# A helical minibinder on a ferric uptake regulation protein

The binder covered a largely helical patch of the ferric uptake regulation protein from Nitrosomonadaceae, where nonpolar side chains and a tyrosine lay among basic residues, with a loop along one edge. The binder's two helices lay across this surface.

Target sequence: MERNTRQRNAILGVITEAGRPLSTQEILVEGQAAVPSLSIATVYRTLKDLITEGWIVPVKLPGEADRYELTKLGKHYHFKCSSCSKVFDIHERIKNNNLPAPADFIVESYDLILYGRCSECVPKPGGTEPGVAKHLV

Starting binder: QKDIEEKIKILKKQVKMFAEAERLLMEFLLTDDGDYNDDDDEEEFIEILMILQKKKQKLRQQFRKLKRMIRD

In silico complex, binder last:
């Protein structure tokens, strides 16, 4: 009971502090700083419970293991770095009049995943290719 | 040189396969009626996920090692 609460709080705390979607391995490594005995089995079990209870949501990425982030009220989207594999939040939206939809179609929703290189992975001198949609999966 | 690049290609494919397996198993764990009271089934899925995660980590270590060998 209390051990389960400490491990749960460590995992939820790691996801909260990250401010971005984390992989299970990222959660494990960061959680072990607070609870050194944290196992990957506990991470999976706790993620199931936290998702079921609505605290976190899985981030689905084509051909990738899921990432996990805090449940948010607003719609947001994701960027995956092809170099370091980290996933980041995109908080801006495409305005409805800029969506590439066929004429006379009504867009009710969309998803957005950008692929590229994050700021830590961008080659600085002269060879910049911003995260234009190219997936590595 | 060519042999190392071919091994990297194989490892990338294997890492993708393990990542997809992990994703599907997690979906099975989550798509139940939300009540995984059968501890045997949940524990079995988690044990498989643990194995996949360990294998994925080993493959990634091999990948980094091979990439350094190309740079040297």
């Amino acid at each position: 009971m209390e051990r389960n609460t400490r491990q749960r709080n460590a995992i939820l705390g790691v996801i909260t502090e990250a401010g971005r979607p984390l992989s299970t391995q990222e959660i494990l490594v960061e959680g072990q700083a607070a609870v050194p005995s944290l196992s990957i089995a506990t991470v999976y079990r706790t993620l199931k419970d936290l998702i079921t209870e609505g605290w976190i949501v899985p981030v689905k990425l084509p051909g990738e293991a899921d990432r996990y982030e805090l449940t948010k009220l607003g719609k947001h989207y994701h960027f995956k770095c092809s170099s370091c594999s980290k996933v980041f939040d995109i908080h801006e939206r495409i305005k409805n009049n800029n969506l590439p939809a066929p004429a006379d179609f009504i867009v009710e929703s969309y998803d957005l995943i950008l692929y590229g290189r994050c700021s830590e992975c961008v080659p600085k001198p002269g060879g910049t290719e911003p995260g234009v949609a190219k997936h590595l999966v | 040189q060519k042999d190392i690049e071919e091994k990297i290609k194989i490892l990338k494919k294997q890492v993708k396969m393990f990542a997809e397996a992990e994703r599907l198993l997690m979906e099975f764990l989550l798509t139940d009626d939300g009540d995984y009271n059968d501890d045997d089934d949940e524990e079995e899925f988690i044990e498989i996920l643990m194995i996949l995660q360990k294998k994925k980590q080993k493959l990634r270590q091999q990948f980094r090692k091979l990439k350094r060998m190309i740079r040297d």

Structures and binding outcomes alike are predictions from a computer model, not measurements. Each variant was built on the current lead, initially the starting binder, and compared with it.

## The face around target Y44 and K48

K16H + I46H gave a large predicted loss. Binder K16, on helix 1, had made no lasting contact, whereas I46, on helix 2, had rested against target A41 and R45. The variant could not be placed reliably. A polar ring may be a poor substitute for isoleucine there, though the two edits were not separated.

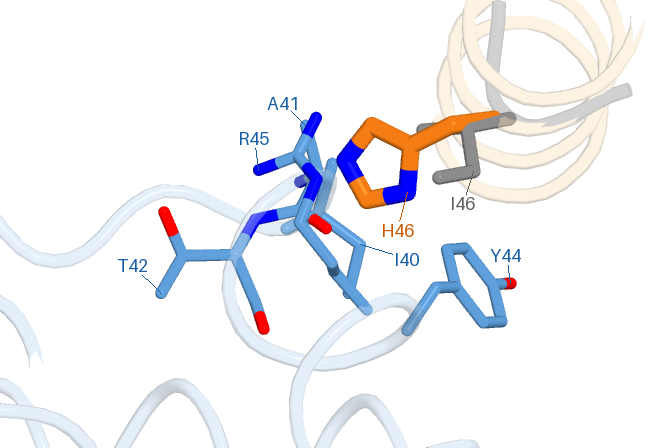
I46H overlaid on the earlier pose near target A41 and R45, with the old side chain gray, the new one orange and target residues blue. The close-ups each come from a single predicted structure, whose polar contacts are dashed; the discussion ignores those that don't recur across predictions.

M26N + L29I + L49I was strongly disfavored by the calculation. Binder M26 and L29, on helix 1, had lain against target L47 and K48 respectively, and L49, on helix 2, against target Y44. No dependable pose emerged. Asparagine is shorter and more polar than methionine, and isoleucine branches nearer the backbone than leucine, so any of the three could have spoiled the fit.

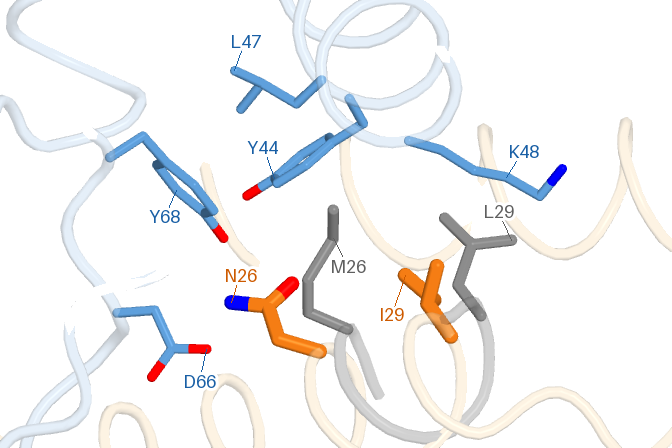
M26N and L29I overlaid on the earlier pose near target L47 and K48.

With A19S + E22N + L49F, predicted affinity fell sharply. On helix 1, binder A19 had grazed target A65, and E22 had hydrogen-bonded to target T24 and Y44. The binding mode became uncertain. Asparagine may have lacked the reach for those bonds, or phenylalanine at 49 may have crowded the tyrosine.

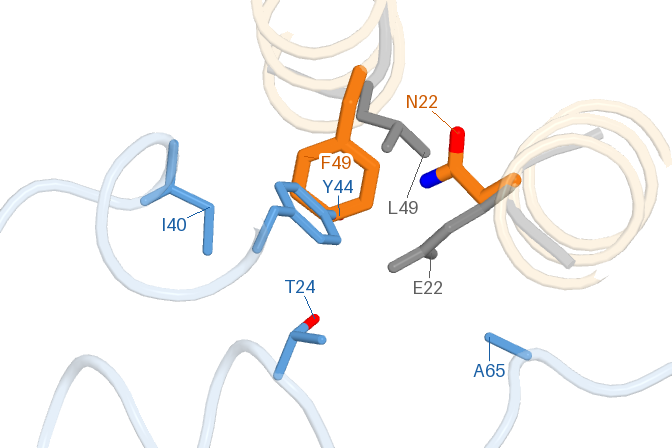
E22N and L49F overlaid on the earlier pose near target T24 and Y44.

E22R + E42Y + L49I also brought a large predicted loss, with no trustworthy pose. Arginine replaced a hydrogen-bond acceptor with a long, positive donor, and tyrosine removed the acid on helix 2 that had lain against target K48. Every edit to binder L49 had fared badly, but always in company, so its own role remained unresolved.

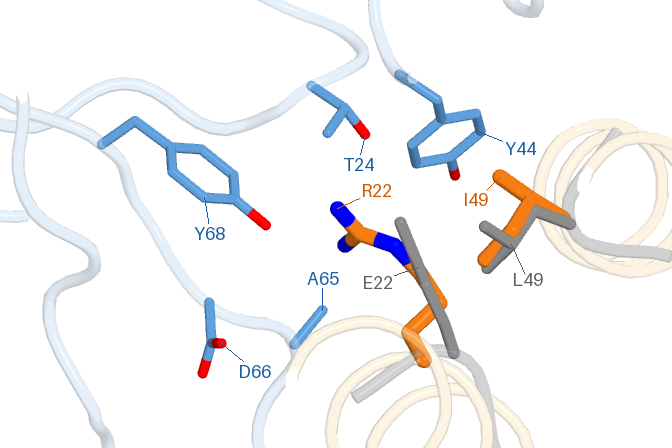
E22R and L49I overlaid on the earlier pose near target T24 and Y44.

## Helix 1 and the target's edge loop

I10E left predicted affinity essentially unchanged and was not kept. Neither side chain at this helix 1 position engaged the target, which probably explains why a new charge was tolerated. Elsewhere, binder A19 settled against target E64 and A65, while binder E42 slipped off target K48.

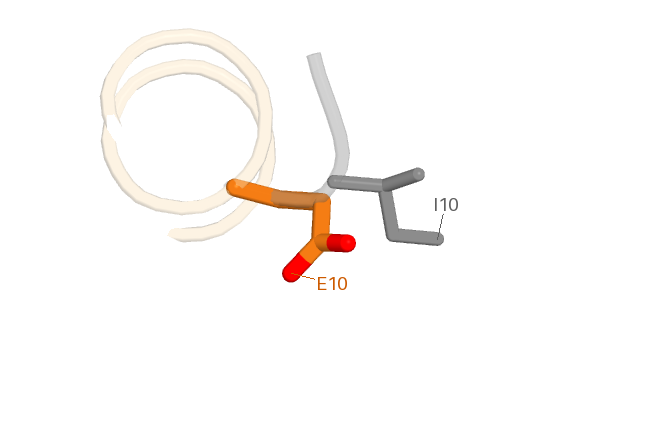
I10E, with no target residue near enough to be drawn.

The calculation was similarly indifferent to K16N + E20K + E42S, and the lead stayed. Binder N16 brushed target G63, K20 leaned on that glycine more fully than E20 had, and S42 hydrogen-bonded to target K48 where glutamate had packed against it. These new contacts brought no net advantage, but suggested that positions 16 and 42 could accept substitution.

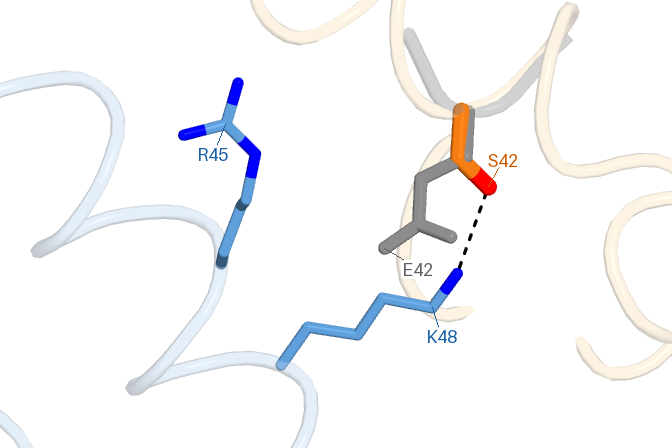
E42S beside target R45 and K48.

A19L produced a predicted loss. Alanine had only skimmed target A65, and with leucine the complex had no reliable pose. The light contact probably marked a tight clearance against the loop, with little room for a larger side chain.

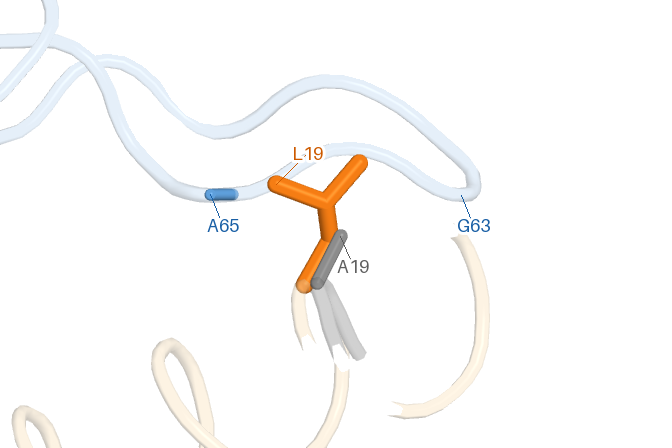
A19L beside target G63 and A65.

## The patch around target L28 and I40

Q53F was strongly favored by the calculation and became the current lead. On helix 2, glutamine had only grazed target T24, Q25, I40 and Y44. Phenylalanine packed against target T24, Q25, L28 and I40, its broad nonpolar ring presumably covering a surface that the flexible amide had left poorly filled. Across the interface, binder A19 nestled against target E64 and A65, and binder R23 met target D66.

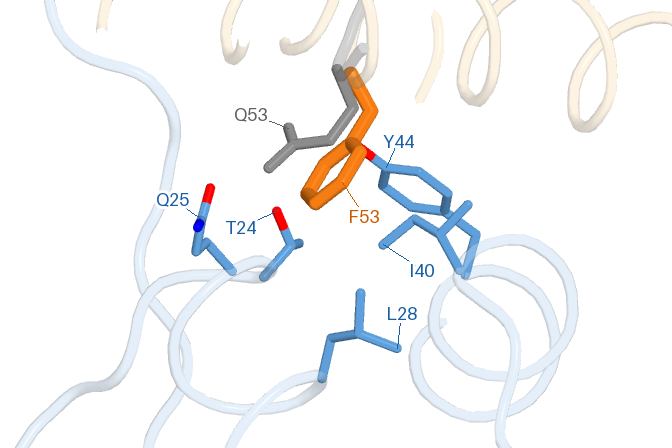
Q53F among target T24, Q25, L28 and I40.

E22N + G34H + F53H decreased predicted affinity steeply. Binder G34, in the loop between the helices, had been clear of the target, but E22 had hydrogen-bonded to target Y44 and F53 had covered the nonpolar patch. No reliable pose remained, perhaps because two separate anchors were weakened together.

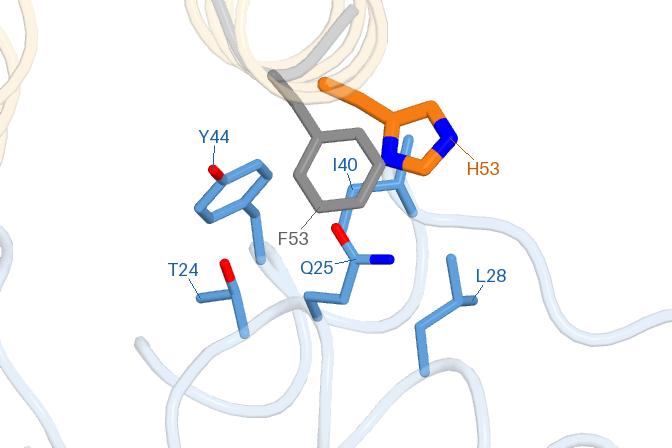
F53H overlaid on the earlier pose near target Q25, L28 and I40.

E43D + I46L + F53H, all on helix 2, was heavily disfavored by the calculation. Binder E43 had formed a salt bridge with target R45, and I46 had lain against target A41, Y44 and R45. A shorter acid, shifted branching and a more polar ring could each have contributed, but the pose was too uncertain to tell.

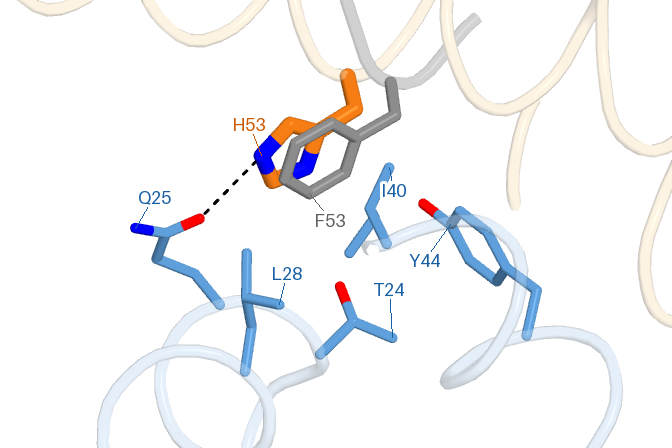
F53H near target Q25, L28 and I40.

## The margins of the interface

V15I + D32V gave a predicted gain and was carried forward. Neither original residue had held a steady contact. Binder I15, on helix 1, now reached target V137 at the chain's end, and V32, in the loop, brushed target K48. Binder M26 shifted from target Y44 to L47 and K48, though binder R60 lost a hydrogen bond to target Q25 and binder E42 approached the like-charged target D49. Added nonpolar contact may have helped, but neither edit could be credited alone.

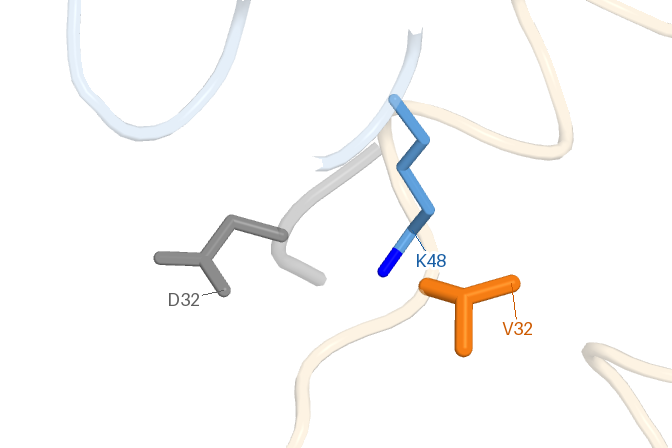
D32V beside target K48, with the old binder overlaid on the new pose.

Predicted affinity increased with G34H + M50A + K54Y, which became the current lead. Binder M50 had packed against target I40 and A41, whereas alanine just skimmed target I40 and Y44. One helical turn along, Y54 reached target I40, which lysine had not, so the ring may have taken over part of methionine's role. Binder H34 stayed clear of the target. Binder R60 regained its bond to target Q25 as binder Q57 lost its own, and binder R23 drew away from the like-charged target K60.

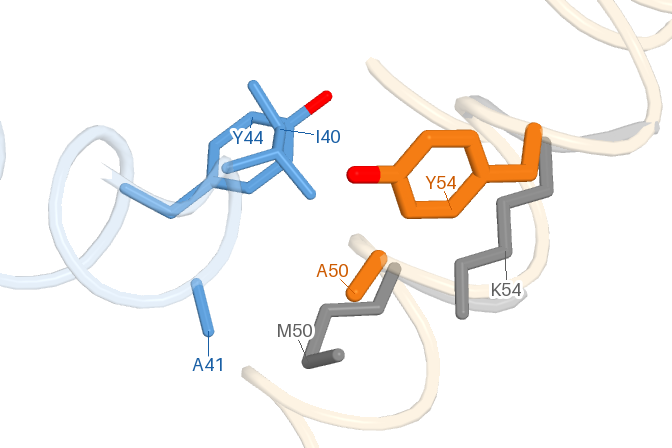
M50A and K54Y near target I40, A41 and Y44.

## Across the central contacts

M26L + A50F led to a large predicted loss and an uncertain pose. Binder M26 had lain across target L47 and K48, where branched leucine may fit less readily than flexible methionine. Phenylalanine at 50 may also have crowded the space by target I40, now flanked by binder F53 and Y54.

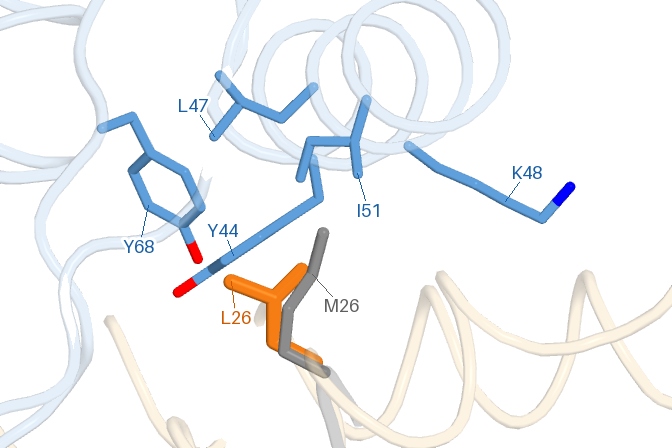
M26L overlaid on the earlier pose near target L47 and K48.

E22N alone was disfavored by the calculation. Glutamate had hydrogen-bonded to target T24 and Y44 and packed against Y44 and A65; asparagine kept only the bond to Y44. Its shorter, neutral side chain apparently could not span the site. Binder Q57 also replaced R60 in bonding to target Q25.

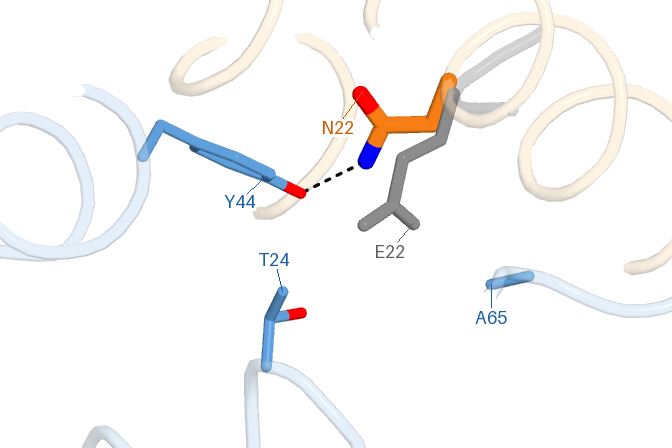
E22N near target T24, Y44 and A65.

F53L caused a steep drop in predicted affinity. Phenylalanine had covered target Q25, L28 and I40, but leucine reached only I40. Binder Y54 also came off target I40, and binder R60 lost its bond to target Q25. Nonpolar character alone seemed insufficient, and the ring's breadth probably helped seat its neighbors.

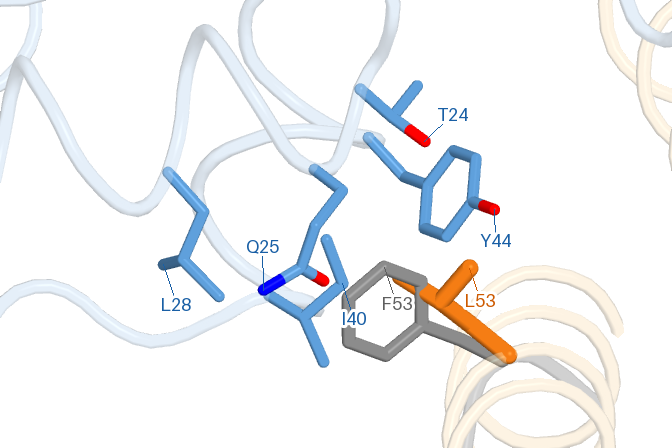
F53L near target Q25, L28 and I40.

I4L + I46L + F53H registered a predicted loss. Binder position 4, on helix 1, stayed away from the target, while L46 kept target R45 and traded A41 for Y44. Binder H53 packed against target Q25 and I40 and hydrogen-bonded to Q25, but missed L28. Hydrogen bonds from binder E22 to target T24 and from binder R60 to target Q25 disappeared. The loss was milder than with F53L, hinting that a flat ring preserves part of the fit, although the accompanying edits blur that comparison.

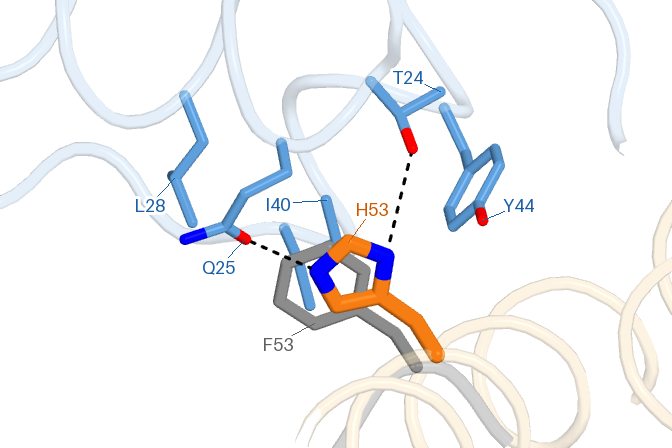
F53H near target Q25, L28 and I40.

## What this surface wants

The best design carried V15I + D32V + G34H + M50A + K54Y together with Q53F. It was strongly favored over the start by the calculation, and its interface was modelled with confidence.

Final binder: QKDIEEKIKILKKQIKMFAEAERLLMEFLLTVDHDYNDDDDEEEFIEILAILFYKKQKLRQQFRKLKRMIRD

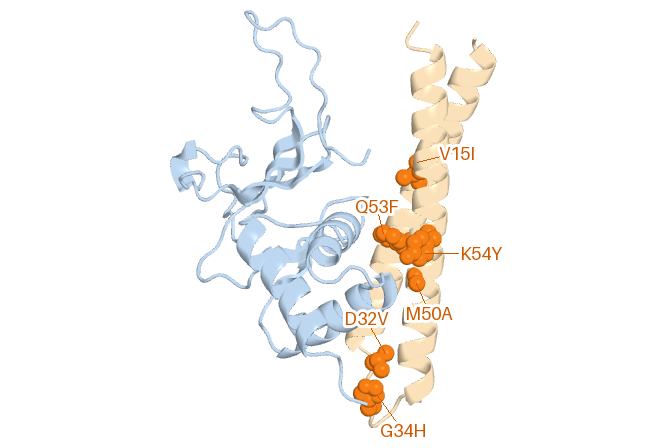
The final complex, with the target pale blue, the binder pale orange and side chains differing from the start as orange spheres.

The predictions most clearly favor phenylalanine at binder position 53, over target Q25, L28 and I40, and glutamate at 22, reaching target T24 and Y44. They also favor a small residue at 19 against the target's loop. Tyrosine at 54 with alanine at 50 suited the region around target I40, though the evidence comes only from a combined variant, as it does for I15 and V32.

Nonpolar binder residues M26, L29, L30, I46 and L49 covered the target's helix from A41 to I51. Around them, binder E27, E42 and E43 formed salt bridges with target K60, K48 and R45 respectively, and binder R60 hydrogen-bonded to target Q25. None of these was tested alone, and position 42 accepted serine in one combination.

The predictions argue against leucine at binder positions 19 and 53 and asparagine at 22. Less certainly, they discourage histidine at 53, polar residues at 26 or 46, and phenylalanine at 50 beside the two aromatic rings.